# Changing a helical minibinder against the toxin RelE

A phenylalanine on a strand of the target offered an aromatic surface between a basic helix and an acidic one, near a polar loop. The target was the addiction module toxin RelE from Planctomycetota, and the binder was an 82-residue design that met it with two helices.

Target sequence: MSGYNIHEDNSSYERALKRLTKKYPHAGQDIKEECERIKHGSNIGNCIPGSGCKFHKLEVASSDLQRSKKNSFRVIFYSLEPKDLWLLFCYFKGEQQSVPLQDLWDMAKELNIKQ

Starting binder: NQQSSISAEEEEAFDREYDRKKARVERLRDEAERTGSAEANREYQRAMQRLSAFYFAFLRKVLRERLERRQREASSSSSSSQ

Predicted structure:
Amino acid sequence: MSGYNIHEDNSSYERALKRLTKKYPHAGQDIKEECERIKHGSNIGNCIPGSGCKFHKLEVASSDLQRSKKNSFRVIFYSLEPKDLWLLFCYFKGEQQSVPLQDLWDMAKELNIKQ
Amino acid sequence: NQQSSISAEEEEAFDREYDRKKARVERLRDEAERTGSAEANREYQRAMQRLSAFYFAFLRKVLRERLERRQREASSSSSSSQ
């Protein structure tokens, strides 16, 4: 199935993006450009093991760094069926290990409270 | 655009310490890449882990306070309808 509705108004994502853009000023635009491709059927990234594929991790090339796999941002989506994705978190691959699964669930729980 | 559960002073203190830890991660990453040393890589990985733990401890505080505020508001509304 292709074409997703992408939701960006998440305080956890906004905080993460604010921090990322301090050093990488175009990170927000880089992520938005990838989100436009996703809305038109592009790959939403790899399922995070242990999540039942409720979380996906996508690598996004940085326009502020030399383009390479090691110089990518990672964006985490929370999947709400059938076609809704929530931008949950983002970080620079070289500065952050994997996000603990419990923290991802806590962020997603905040979204559910809003519903 | 922050929820008001965390003061501006607390946010600024967090930002300063986060930036300090991030700068250390960057230095250790550069050293690990330069040397290829297993020990340098372990120091880099530990620094990333510490930065991550620091960030998520703060985020958990923010999320907890927003949840508690909403629960208090819901309980107050429920009480007044009795």

All structures were modeled, and the effects on binding are estimates that have not been tested by experiment. Each design was made from the best one so far, the parent, and compared with it. All changes were in the binder.

## Design 1: Gln49Ala, Arg50Glu

On the second helix, Gln49 grazed target Gln97, while Arg50 had no lasting contact. The pair of changes gave a predicted gain and became the parent. Neither new residue engaged the target, so the contacts did not explain the result.

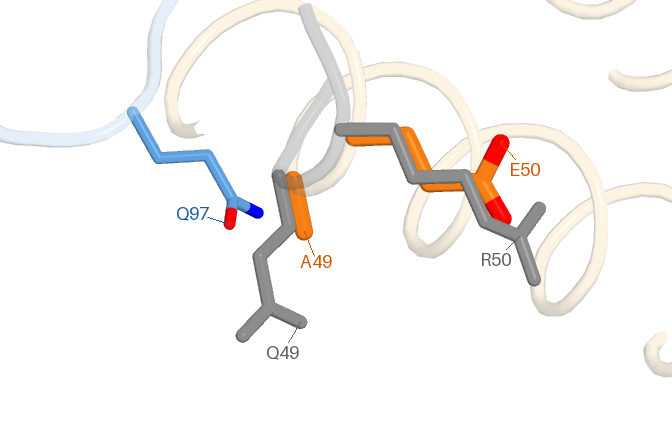
Gln49Ala and Arg50Glu near target Gln97, with old side chains in gray, new ones in orange and target residues in blue. Each close-up shows one of several predicted models, with close polar atoms joined by dashes; some don't hold up in repeat predictions, and the text doesn't count them.

## Design 2: Lys22Ser

Lys22, on the first helix, packed against target Glu95 and formed a salt bridge with it, but also lay near the positive charge of target Lys23. Serine brought a large predicted gain and was carried forward.

Ser22 hydrogen-bonded to both target residues. Binder Tyr18 and Leu51 now packed against Glu95, with Tyr18 adding a hydrogen bond. A small, neutral side chain probably relieved the repulsion and let its neighbors close in.

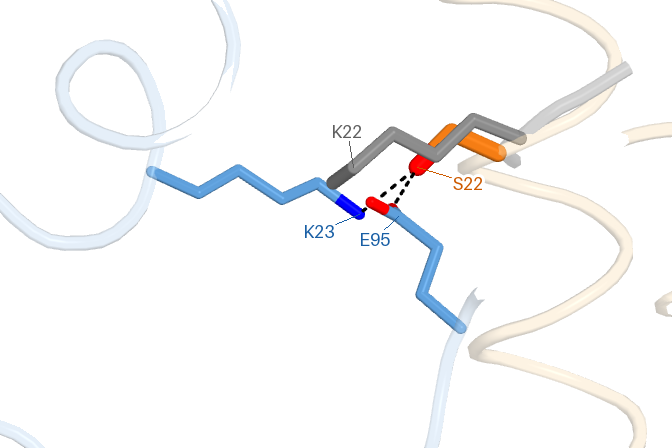
Lys22Ser with target Lys23 and Glu95.

## Design 3: Met48Tyr

Met48, on the second helix, rested against Gly94 and Glu95 in the target's loop. With tyrosine there, the design was predicted to bind far worse, and methionine stayed. Tyr48 lay against target Gln96 instead, and binder Tyr18 lost its packing on Glu95. The rigid ring may have fitted the loop less well than a flexible chain.

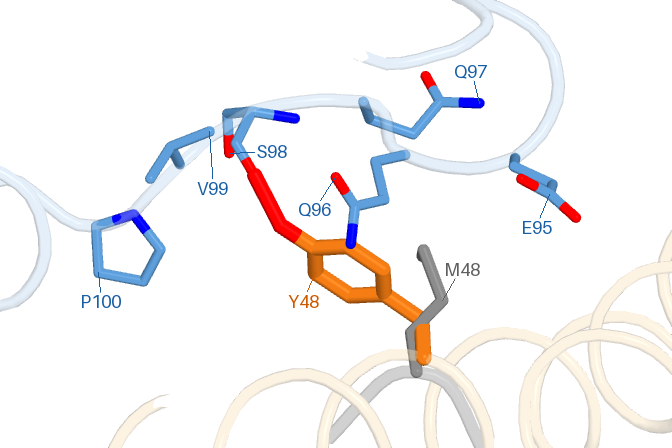
Met48Tyr beside target Glu95 through Pro100, with the old binder overlaid on the new pose.

## Design 4: Arg29Asn

Arg29, on the first helix, lay against target Gly94 and hydrogen-bonded to its backbone. Predicted binding was essentially unchanged, so the parent was retained. Asn29 hydrogen-bonded to target Lys70, perhaps trading one polar contact for another of similar value.

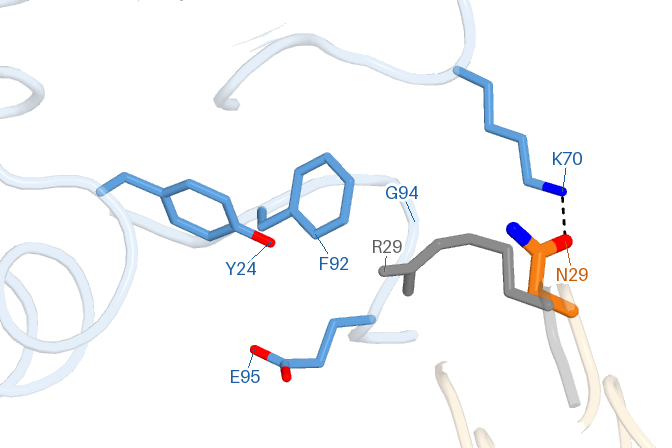
Arg29Asn with target Lys70, Phe92, Gly94 and Glu95.

## Design 5: Asp15Ser, Gln45Arg, Ser52Gln

Binder Asp15 formed a salt bridge with target Arg19. On the second helix, Gln45 brushed target Gln97, and Ser52 hydrogen-bonded to that residue's backbone. This design was predicted to bind better and became the parent.

Ser15 hydrogen-bonded to target Arg19 and Lys22, Arg45 still only skimmed Gln97, and the longer Gln52 reached the backbone of target Ser98. Binder Leu59 gained packing against target Arg15 and Phe89, and Val62 against Arg15. The second helix may have seated more closely, though no single change could be credited.

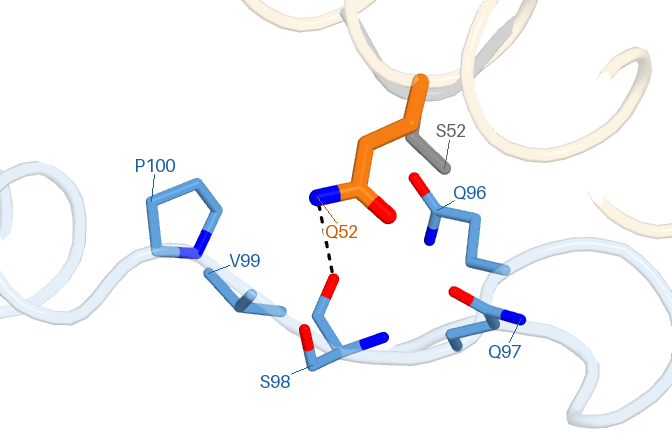
Ser52Gln beside target Gln96 through Pro100.

## Design 6: Met48Gln, Leu59Glu, Glu65Leu

Met48 lay along target Glu95, Gln96 and Gln97, Leu59 leaned on target Arg15 and Phe89, and Glu65 had no regular partner. The prediction barely moved, and the changes were dropped.

Gln48 hydrogen-bonded to the backbone of target Gly94, while Leu65 stayed out of contact. Glu59 hydrogen-bonded to target Ser12 and paired with Arg15, which lost its salt bridge to binder Glu11. New polar contacts may simply have offset those given up.

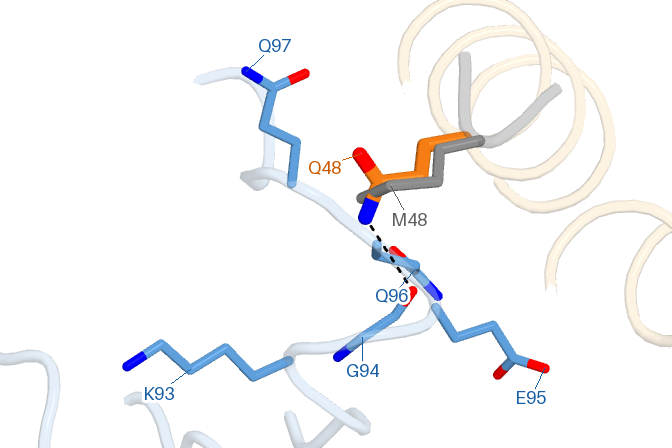
Met48Gln with target Lys93 through Gln97.

## Design 7: Met48Gln

Here glutamine alone replaced the methionine lying along target Glu95 to Gln97. There was no clear predicted gain or loss, and the parent stood. Gln48 packed against Glu95 and Gln97 and hydrogen-bonded to Gln97 and the Gly94 backbone. Being similarly long and flexible, it seemed an even substitute.

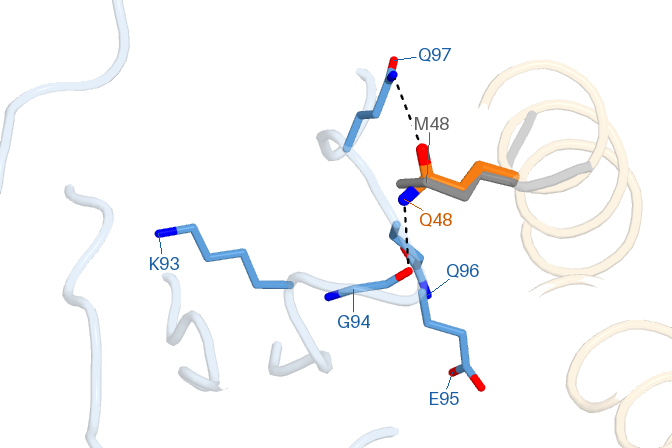
Met48Gln against the target loop from Lys93 to Gln97.

## Design 8: Met48Pro

The same methionine, spanning target Glu95 to Gln97, was changed to proline. A large predicted loss followed, and the design was set aside. Pro48 touched only Glu95, and binder Tyr44 lost its hydrogen bond to the target's Gly94 backbone. Proline is short and lacks the backbone hydrogen-bond donor a helix uses, so it probably both reduced coverage and strained the helix.

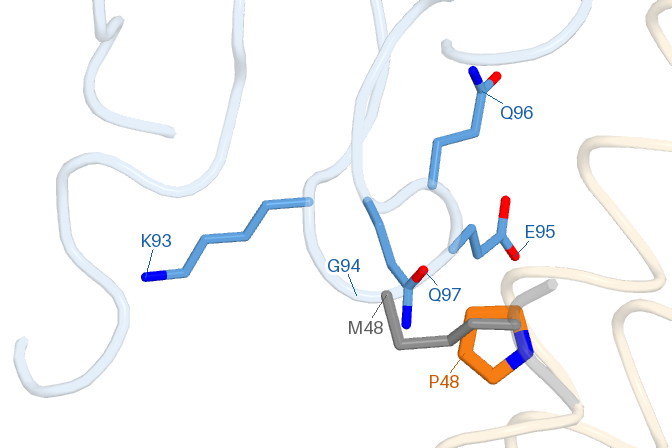
Met48Pro with target Lys93 through Gln97.

## Design 9: Glu11Lys, Glu26Asp, Leu63Arg

On the first helix, Glu11 and Glu26 formed salt bridges with target Arg15 and Lys23, respectively. On the second, Leu63 packed against target Asp106, Met107 and Glu110. The variant was predicted to bind much worse and was discarded.

No reliable arrangement of the complex emerged. Reversing a charge opposite Arg15, shortening an acid and replacing a hydrophobic contact were all plausible causes, but could not be separated.

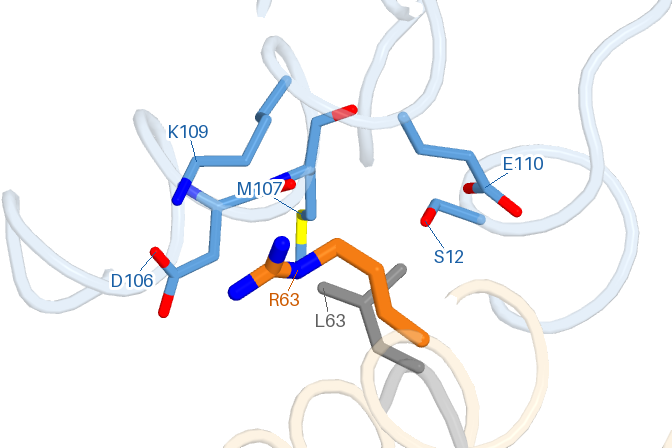
Leu63Arg near target Asp106, Met107 and Glu110, with the variant overlaid on the parent's pose.

## Design 10: Ser15Tyr, Ser22Val, Phe58Trp

Binder Ser15 hydrogen-bonded to target Arg19 and Lys22, and Ser22 to target Lys23 and Glu95. Phe58 only grazed target Arg15. Together the changes caused a large predicted loss, leaving the parent in place.

Tyr15 and Val22 made only glancing contacts, and Trp58 no persistent one. The salt bridges from binder Glu11 and Asp19 vanished, as did Tyr18's hydrogen bond to Glu95. Extra bulk and valine's lack of a hydroxyl may have disrupted this polar network.

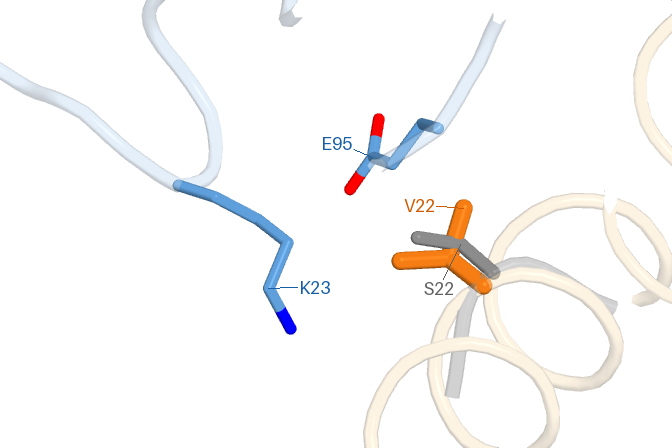
Ser22Val with target Lys23 and Glu95.

## Design 11: Met48Gln, Phe56Leu

Met48 covered target Glu95 to Gln97, and Phe56, on the same helix, sat against target Phe89, Val99, Pro100 and Asp103. Predicted binding was far worse, and neither change was kept.

Gln48 preserved the loop packing and hydrogen-bonded to its backbone, but Leu56 lost Phe89 and Val99. Since Met48Gln alone had been neutral, Phe56Leu was the likely cause. Leucine seemed too small to cover this hydrophobic patch.

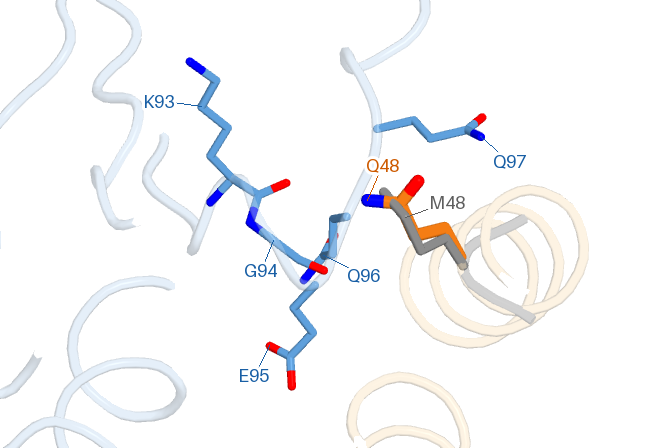
Met48Gln beside target Lys93 through Gln97.

## Design 12: Met48Gln, Ser77Gly

The change at Met48, again opposite target Glu95 to Gln97, was combined with one at Ser77, which had no stable contact near the binder's C-terminus. The design was predicted to bind about as well as the parent, which was kept. Gln48 maintained the packing and hydrogen-bonded to Gln97 and the backbones of target Lys93 and Gly94. Gly77 remained uninvolved, suggesting that this position mattered little.

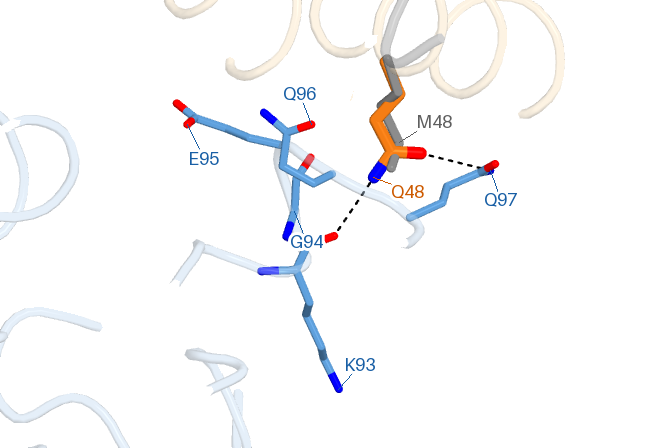
Met48Gln and the target's Lys93 to Gln97 segment.

## Design 13: Arg66Leu

Arg66, late in the second helix, packed against and hydrogen-bonded to target Ser11 and formed a salt bridge with target Glu110. Leucine made little predicted difference and was not adopted. Leu66 retained only packing against Glu110, so the arginine's polar contacts apparently added little net benefit.

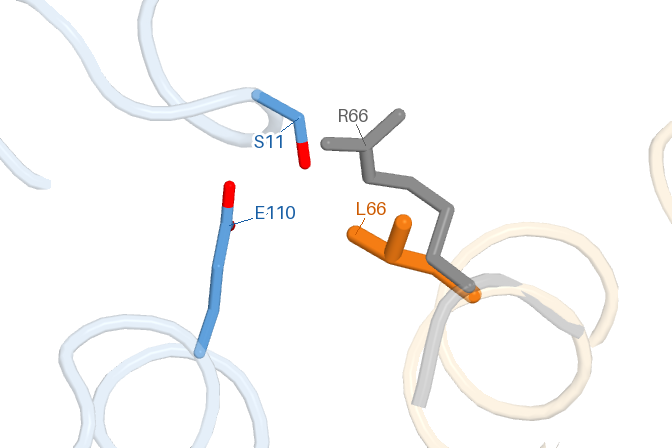
Arg66Leu with target Ser11 and Glu110.

## Design 14: Phe14Leu, Leu51Lys

Phe14, on the first helix, lightly touched target Arg19, while Leu51, on the second, packed against target Glu95. The result was a large predicted loss, and the parent was retained.

The binder could not be placed with confidence. Although lysine might have paired with Glu95, either change could have weakened the hydrophobic packing that held the helices together.

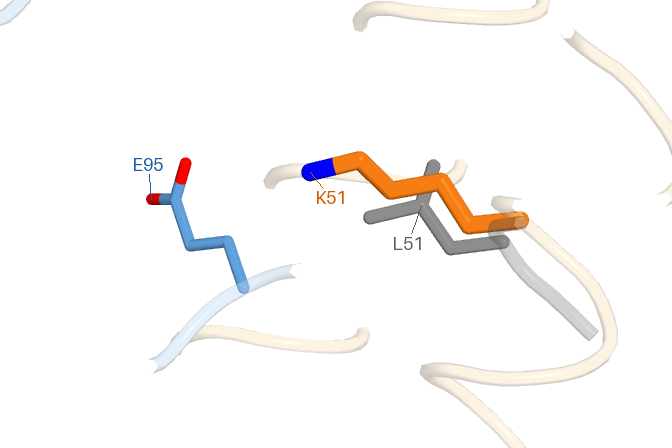
Leu51Lys with target Glu95.

## Design 15: Met48Asp, Tyr55Leu, Arg70Val

Along the second helix, Met48 contacted target Glu95 to Gln97, Tyr55 packed against target Phe89 and Gln96, and Arg70 skimmed target Glu110 and Ile113. This combination was predicted to bind far worse and was not carried forward.

The modeled binding arrangement was too uncertain to interpret. A short acid beside Glu95 and the loss of a ring against Phe89 were both possible contributors.

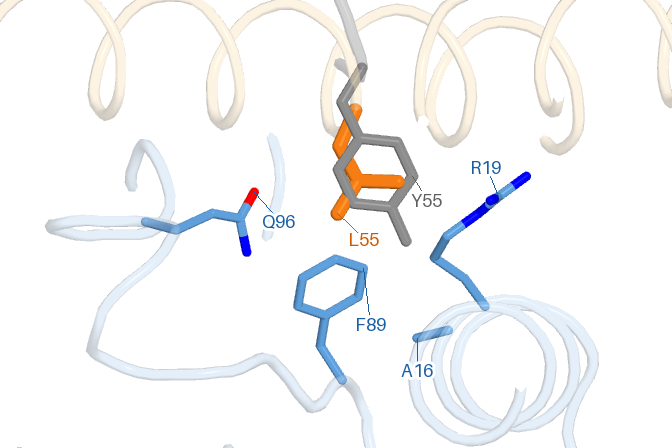
Tyr55Leu near target Arg19, Phe89 and Gln96, with the variant overlaid on the parent's pose.

## Design 16: Arg45Gln, Val62Trp, Leu67Lys

Arg45 brushed target Gln97, Val62 rested on target Arg15, and Leu67 packed against target Glu110 and Ile113. Predicted binding stayed about level, and the parent remained.

Gln45 was just as marginal as the arginine. Trp62 spread across target Ser11, Ser12 and Arg15, whereas Lys67 only grazed Glu110, which gained a salt bridge with binder Arg70. Added and lost contacts may have canceled out.

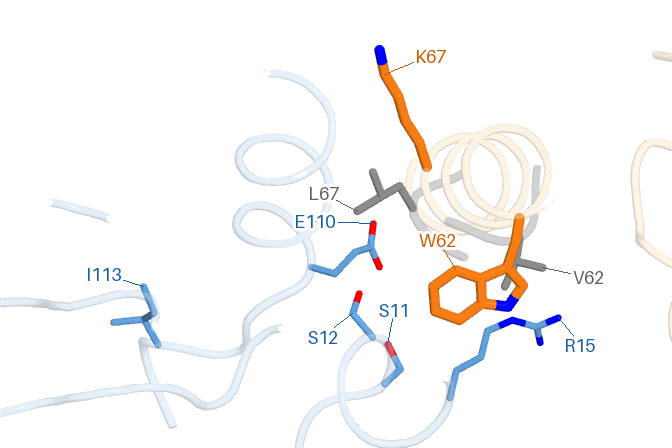
Val62Trp and Leu67Lys with target Ser11, Ser12, Arg15, Glu110 and Ile113.

## What this target wants from a binder

Design 5 was the best overall, carrying Asp15Ser, Lys22Ser, Gln45Arg, Gln49Ala, Arg50Glu and Ser52Gln. It had a confidently modeled interface and was predicted to bind far better than the starting design.

Final binder: NQQSSISAEEEEAFSREYDRKSARVERLRDEAERTGSAEANREYRRAMAELQAFYFAFLRKVLRERLERRQREASSSSSSSQ

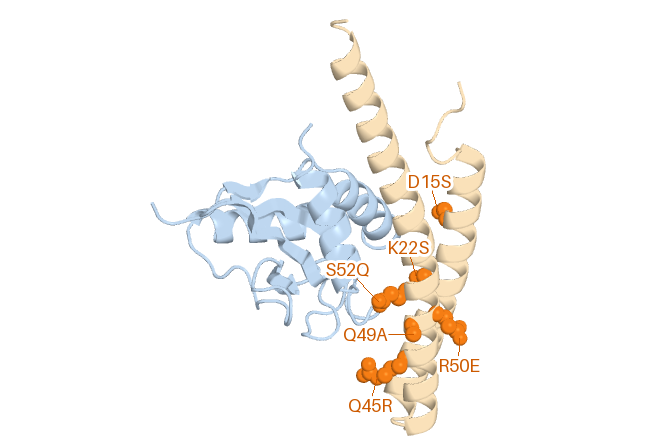
The final complex, with the target in pale blue, the binder in pale orange and side chains that differ from the start as orange spheres.

On the binder's first helix, the predictions favored a small, neutral hydrogen-bonding residue at position 22, where serine bridged target Lys23 and Glu95 with Tyr18 alongside. The best design also faced the target's basic helix with Ser15 and the acids Glu11, Asp19 and Glu26, though none of these was tested alone.

On the second helix, the predictions favored phenylalanine at 56, against target Phe89 and Val99, and a long, flexible, uncharged methionine or glutamine at 48, along the target's loop. Leu51, Tyr55 and Leu63 supplied further packing and were replaced only in combinations that fared badly. Gln52 reached the loop's backbone, while positions 29, 59, 62, 66 and 67 tolerated the replacements tried, some only in combination.

The predictions argued against lysine at 22, tyrosine or proline at 48, and shrinking Phe56 to leucine. With less certainty, they also disfavored larger or nonpolar replacements for Ser15 and Ser22, and positive charges at 11, 51 or 63.